Substitutions in a nanobody designed against a VbhA antitoxin domain

Target, an antitoxin VbhA domain-containing protein from Hyphomicrobiales: MSATSRNTFTPAETAMFGRVFESGRVAGETEEQKEARASRIIANYMAGITDEVELVELSRRPLGR

Starting nanobody (VHH): EVQLVESGGGLVQAGGSLRLSCVASGITGSINNMAWYRQPPGNERDWVATIIVSAPFYADSVKGRFTVSRDNAKNTLYLQMNSLEPEDTATYYCWDLFHNIWGQGTLVTVSS

Folding the sequences together gives this model.
Amino acid sequence: MSATSRNTFTPAETAMFGRVFESGRVAGETEEQKEARASRIIANYMAGITDEVELVELSRRPLGR
Amino acid sequence: EVQLVESGGGLVQAGGSLRLSCVASGITGSINNMAWYRQPPGNERDWVATIIVSAPFYADSVKGRFTVSRDNAKNTLYLQMNSLEPEDTATYYCWDLFHNIWGQGTLVTVSS
Repeated sequence: MSATSRNTFTPAETAMFGRVFESGRVAGETEEQKEARASRIIANYMAGITDEVELVELSRRPLGR
Repeated sequence: EVQLVESGGGLVQAGGSLRLSCVASGITGSINNMAWYRQPPGNERDWVATIIVSAPFYADSVKGRFTVSRDNAKNTLYLQMNSLEPEDTATYYCWDLFHNIWGQGTLVTVSS
């Protein structure tokens, strides 16, 4: 069962996801690593974390680990 | 210097399809986070779709008909538009979320 619906977000929220992703970029990321980090941003936001600095920090950690 | 160039617009009959392209140049690294907006004649720009790396998001009015995607190797953002309606008539713009850069737009006209 999917815990996240990508189609329920506003344009302002999607722009925020972009800002958080770029703020947390790491040199040499593969496309797979970028995809995983983007997914963590969205999942952490859906879990209730709305602070952009915190989202950047958490995006560098696997979910629930 | 970042530049975005849209192409693929034109005149199409209702029910038809078009594929828009947005080629990015001057971007350091890959294009990661991009959006499509459209401006109907005499109206403000409306959000159409966003892609965050590979995660797509859509406005309700285009869900199921439009697909956003990107080709990282070509630094190109695509918008596949199917089942076009006259209400989709607009100038379509791509937008680089991080650099806050817009393309020049490409006109799509959907006739009944």

The site was mostly helical. It combined a nonpolar patch (target F9, F17, F21, A38 and I42) with a charged rim (target E22, R25, E31, K34 and E35), and the binder met it with all three CDRs and some framework. Numbering is sequential along each chain, not an antibody scheme. All structures and binding outcomes here were computed, and none was measured. Each design was made from the baseline, meaning the best design up to that point, and compared with it.

Design 1. V53P/P56R changed two CDR2 residues. Binder V53 had rested against target F21, K34, E35 and A38, while P56 had no steady contact. The variant looked like a far worse binder than the baseline in the prediction, and no reliable pose emerged. Removing one proline and adding another may have reshaped the loop, since proline restricts the backbone.

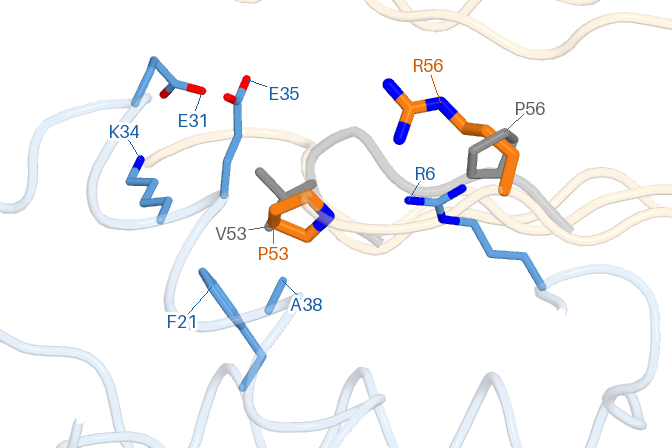
V53P/P56R laid onto the baseline pose near target F21, K34, E35 and A38, with old side chains gray, new ones orange and target residues blue. Throughout, dashed lines are the polar contacts of just the one model drawn; only those that persist from model to model count as bonds in the text.

Design 2. S54L/F98Y replaced a CDR2 serine lying against target E35 and a CDR3 phenylalanine lying against target E22. Carrying these, the modelled complex appeared much less stable, and the binder could not be placed with confidence. Leucine beside a carboxylate and extra length at 98 were both plausible liabilities.

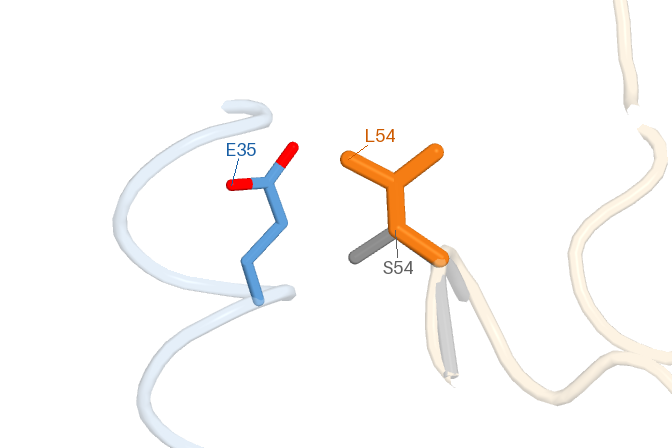
S54L beside target E35.

Design 3. In N33L/F57Q, binder N33 (CDR1) had touched target G18 and hydrogen-bonded to E22, and binder F57 (CDR2) had nestled among target F9, T14, F17 and I42. Against the baseline, predicted binding was far weaker, with no dependable pose. The pair put a nonpolar group in a polar spot and a polar group in a nonpolar one, so either could have been responsible.

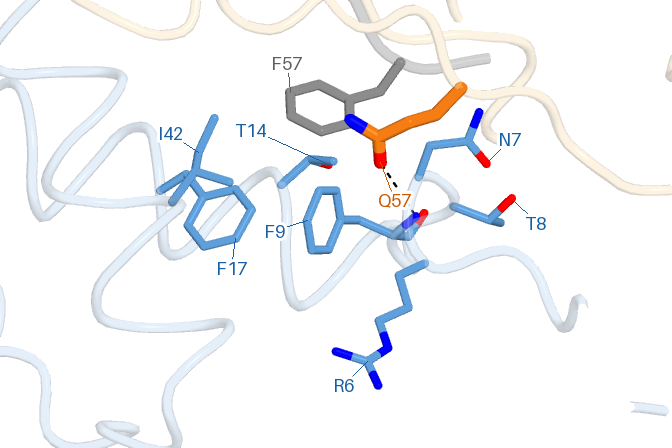
F57Q among target F9, T14, F17 and I42.

Design 4. A55H/L97Q changed a CDR2 alanine that only grazed target I42 and a CDR3 leucine in contact with target A15. With these, predicted affinity rose, and this became the baseline. H55 hydrogen-bonded to target E35 and S39 and also lay against A38 and I42. Q97 kept the A15 contact and added a hydrogen bond to its backbone. Binder S54 now hydrogen-bonded to target E35, though binder N32 lost its bond to target E22. Histidine probably suited a spot offering both polar partners and nonpolar surface, but the two substitutions were never tested apart.

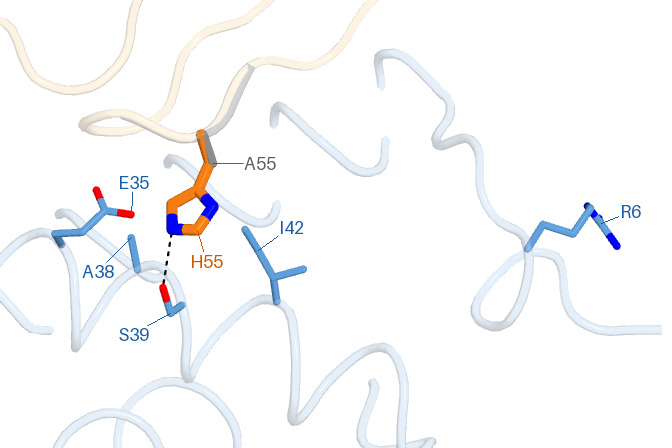
A55H beside target E35, A38, S39 and I42.

Design 5. T50N/F98H replaced a CDR2 threonine hydrogen-bonded to target T14 and the phenylalanine against target E22. This binder was predicted to hold the target about as tightly as the baseline, which stayed. H98 hydrogen-bonded to target E22 and R25, but N50 hardly reached T14, and binder Q97 lost its bond to target A15. The gains and losses may have cancelled.

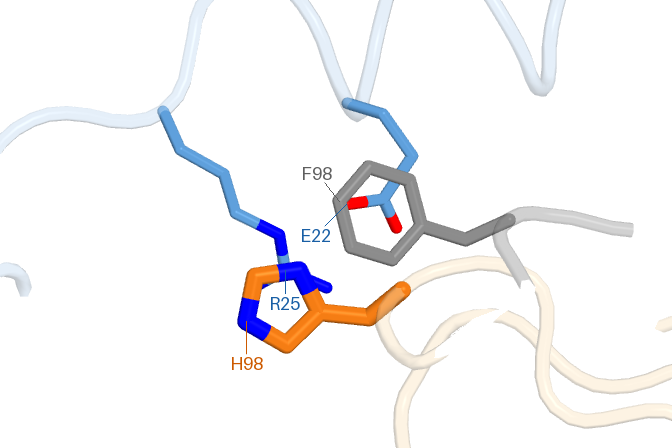
F98H beside target E22 and R25.

Design 6. N33Y/H55Q altered two hydrogen-bonding residues: binder N33 had engaged target E22 and the G18 backbone, and H55 had engaged target E35 and S39. The variant looked like a much poorer binder in the model. Y33 leaned on target G18, F21 and E22 without hydrogen bonds. Q55 kept S39 and I42 but lost E35 and A38, and binder S54 also lost its bonds to E35. Thinning both polar networks likely cost more than the tyrosine's packing returned.

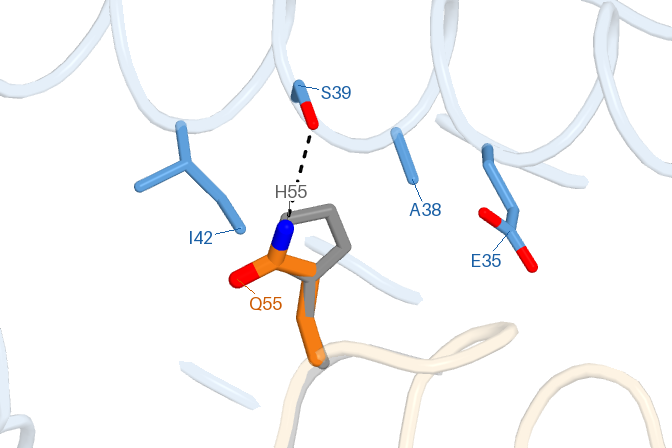
H55Q beside target E35, A38, S39 and I42.

Design 7. H55V/F57L removed two CDR2 rings, the histidine spanning target E35 to I42 and the phenylalanine among target F9, T14, F17 and I42. The predicted complex appeared far less stable. V55 touched only I42 and, being nonpolar, could not replace the histidine's hydrogen bonds. L57 reached the same neighbours as phenylalanine, though perhaps less snugly.

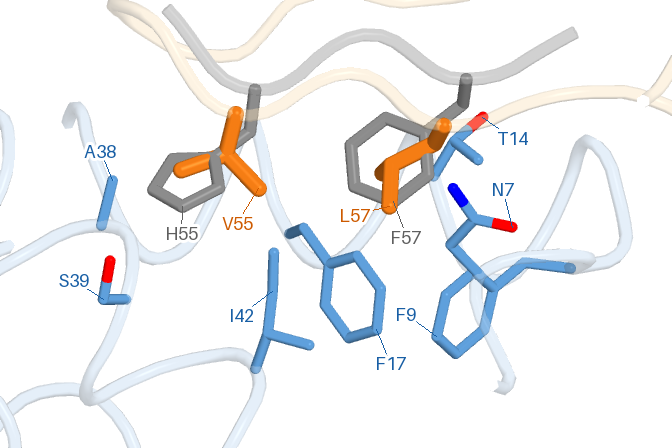
H55V/F57L near target F9, T14, F17, A38, S39 and I42.

Design 8. V53Y/F57V enlarged the residue against target F21, K34, E35 and A38 and shrank the one against target F9, T14, F17 and I42. Computed binding was much weaker than the baseline's, and the pose was uncertain. Tyrosine may have been too bulky for the valine's space, and valine too short to replace the ring.

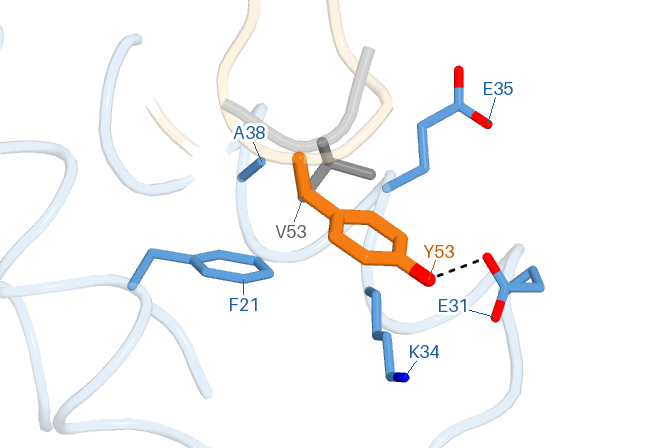
V53Y near target F21, E31, K34, E35 and A38.

Design 9. S30Q/N32Y changed CDR1, where S30 had only brushed target R25, E31 and K34, and N32 had rested on target F21. Predicted affinity stayed about where it was, so neither was kept. Q30 hydrogen-bonded to R25, while Y32 lay against F21, R25, E31 and K34 and hydrogen-bonded to the last two. These new contacts did not explain the flat result, although polar groups on a rim may simply trade bonds to water for bonds to protein.

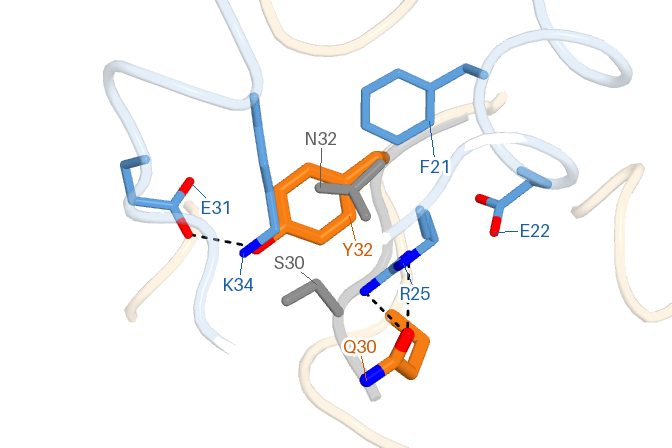
S30Q/N32Y near target F21, E22, R25, E31 and K34.

Design 10. I52V/F57L trimmed two CDR2 side chains that both touched target F17, with F57 also meeting target F9, T14 and I42. This binder was predicted to hold the target far more loosely. V52 scarcely reached F17, and L57 no longer met I42. Both substitutions are conservative on paper, but together they probably left the nonpolar patch underfilled.

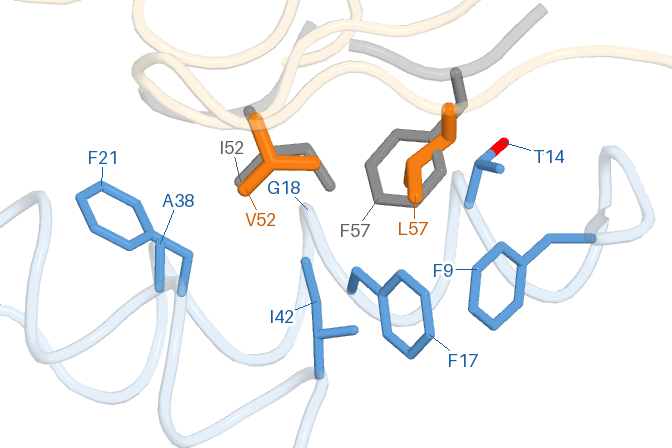
I52V/F57L near target F9, T14, F17, F21 and I42.

Design 11. V53I/F98M replaced the valine against target F21, K34, E35 and A38 and the phenylalanine against target E22. The variant looked like a worse binder than the baseline in the prediction. Both new side chains touched the same target residues as the old ones, so the contacts did not account for the drop.

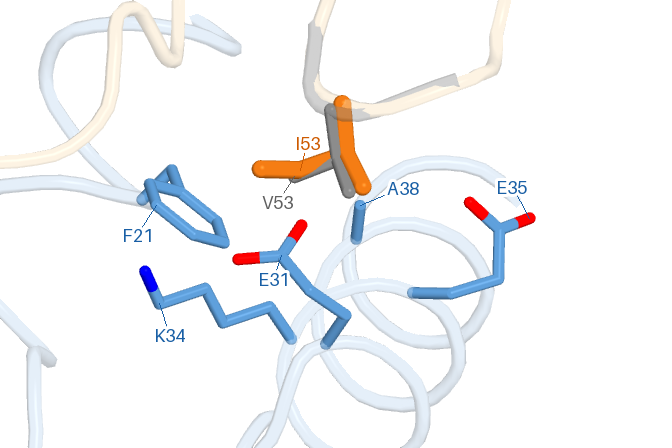
V53I near target F21, E31, K34, E35 and A38.

Design 12. S30G/I52R changed a serine at the fringe of target R25, E31 and K34 and the isoleucine on target F17. Carrying these, the modelled complex appeared much less stable and had no trustworthy pose. A long, charged arginine in a nonpolar spot was the likelier problem, though glycine could also have loosened CDR1.

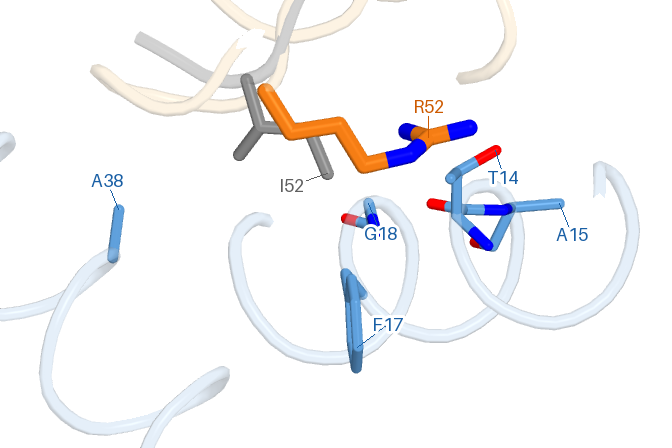
I52R laid onto the baseline pose near target T14, A15, F17, G18 and A38.

Design 13. N32D/F98G replaced the asparagine on target F21 and the phenylalanine on target E22. Against the baseline, predicted binding was stronger, and both were carried forward along with H55 and Q97. D32 kept F21 and formed salt bridges with target R25 and K34, despite the like charges of target E22 and E31 nearby. G98 made almost no contact. Binder I52 gained target F21 and Q97 gained target G18, while binder T50 lost target T14. The salt bridges may have helped, as may removing a ring from beside a carboxylate, but neither substitution was tested alone.

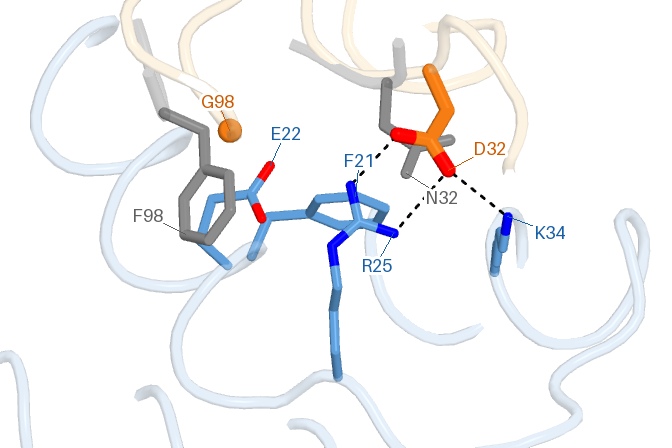
N32D/F98G near target F21, E22, R25 and K34.

Design 14. D32R/I52M reversed the charge of the residue bridging target R25 and K34 and replaced the isoleucine on target F17 and F21. Predicted affinity fell sharply, and no convincing pose was found. Arginine would likely be repelled by those two basic residues, and flexible methionine may have fitted less well than branched isoleucine.

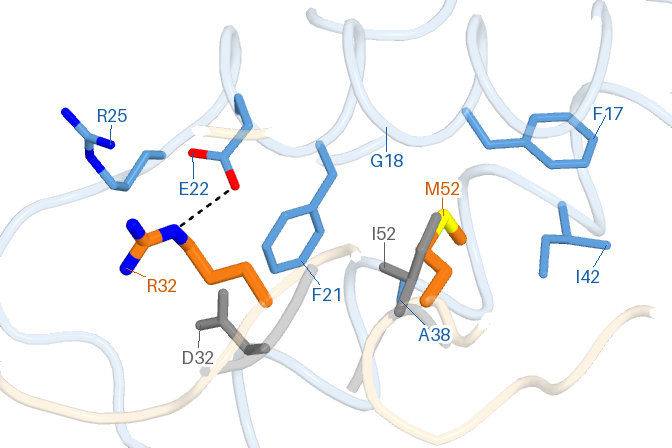
D32R/I52M near target F17, F21, E22 and R25.

Design 15. D32L/I52G changed the same two residues, the aspartate paired with target R25 and K34 and the isoleucine against target F17 and F21. This binder was predicted to hold the target much more loosely, again without a reliable pose. Leucine cannot form salt bridges and glycine has no side chain to pack, so two anchors were presumably lost at once.

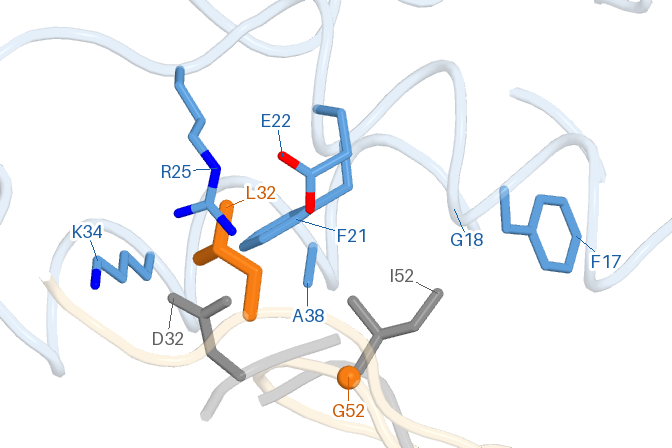
D32L/I52G laid onto the baseline pose near target F17, F21, R25 and K34.

Design 16. S30K/Y58L replaced a serine that by now hydrogen-bonded to target E31 and K34, and a CDR2 tyrosine that just skimmed target F9. In the prediction the variant looked neither better nor worse, and the baseline stayed. K30 made only faint contact with E31 and K34, and L58 had no steady partner. Both positions seemed peripheral, even though S30 had made hydrogen bonds.

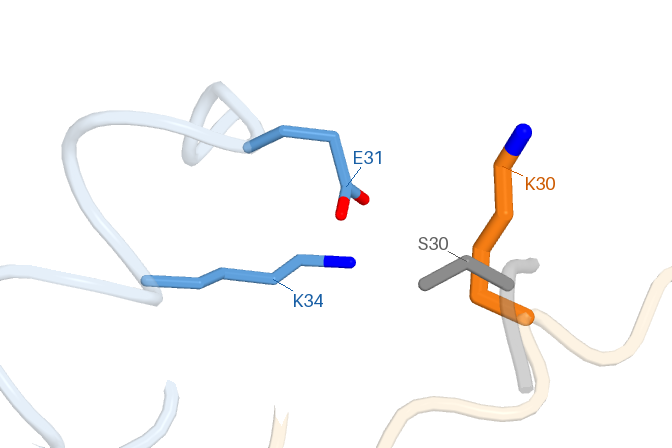
S30K beside target E31 and K34.

Design 17. In N33A/F57E, binder N33 had touched target F21 and hydrogen-bonded to G18 and E22, and F57 had sat among target F9, T14, F17 and I42. The computed complex appeared far less stable. A33 merely touched E22, and E57 kept F9 and T14 but lost F17 and I42. Lost hydrogen bonds and a carboxylate on nonpolar surface probably both counted against it.

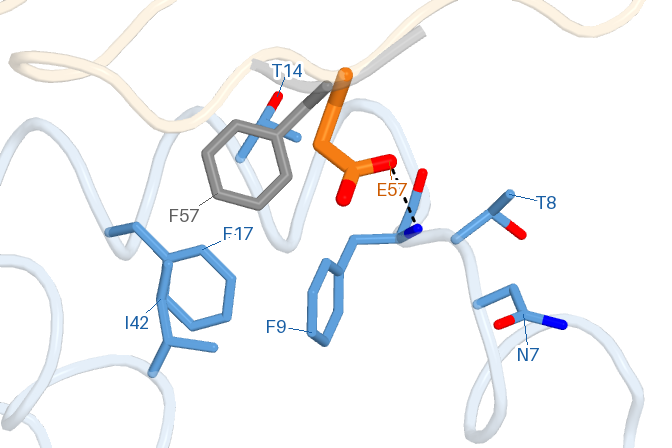
F57E near target F9, T14, F17 and I42.

Design 18. F57H/G98A swapped the ring among target F9, T14, F17 and I42 for another, and added a methyl to the glycine that had hardly reached target E22. Against the baseline, predicted binding was weaker. H57 kept F9 and T14 but lost F17 and I42, while A98 now touched E22. The smaller, more polar ring likely covered the patch less well, though a cost from alanine could not be excluded.

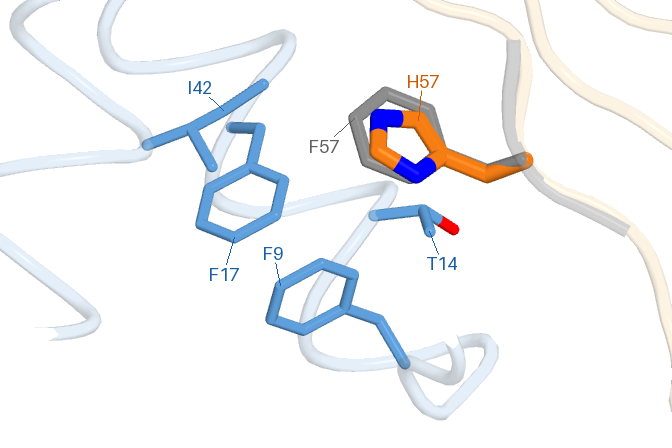
F57H near target F9, T14, F17 and I42.

The best design overall was design 13, which carried N32D/A55H/L97Q/F98G. It was predicted to bind better than the starting nanobody, with a confidently modelled interface.

Final sequence: EVQLVESGGGLVQAGGSLRLSCVASGITGSIDNMAWYRQPPGNERDWVATIIVSHPFYADSVKGRFTVSRDNAKNTLYLQMNSLEPEDTATYYCWDQGHNIWGQGTLVTVSS

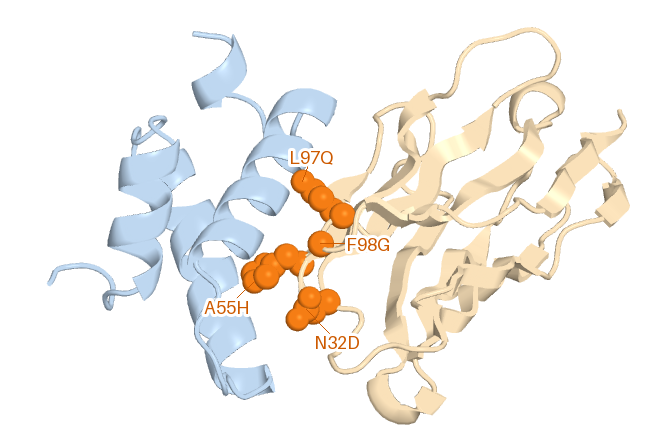
The whole final complex, with the target pale blue, the binder pale orange and side chains that differ from the start as orange spheres.

What the predictions favored for this target was a closely fitted nonpolar CDR2 core: binder F57 among target F9, T14, F17 and I42, I52 on target F17 and F21, and V53 against target F21, K34 and E35. Every design that changed one of these three fared worse, although each carried a second substitution.

Around that core, the predictions favored polar side chains with specific partners: binder D32 between target R25 and K34, N33 at target G18 and E22, S54 at target E35, H55 at target E35 and S39, and Q97 at the target A15 backbone. The best design had glycine at 98, though histidine there was tolerated alongside T50N. In the framework, binder W47 lay against target P11 and T14, K63 bonded to the target N7 backbone, and R70 and N72 engaged target E31, but none of these was varied. Binder positions 30 and 58 appeared forgiving.

The predictions argued against resizing the core side chains or making them polar or charged, stripping the hydrogen bonds from 33 or 55, and replacing the aspartate at 32 with a basic or aliphatic residue. Extra contacts on the charged rim did not by themselves improve predicted binding.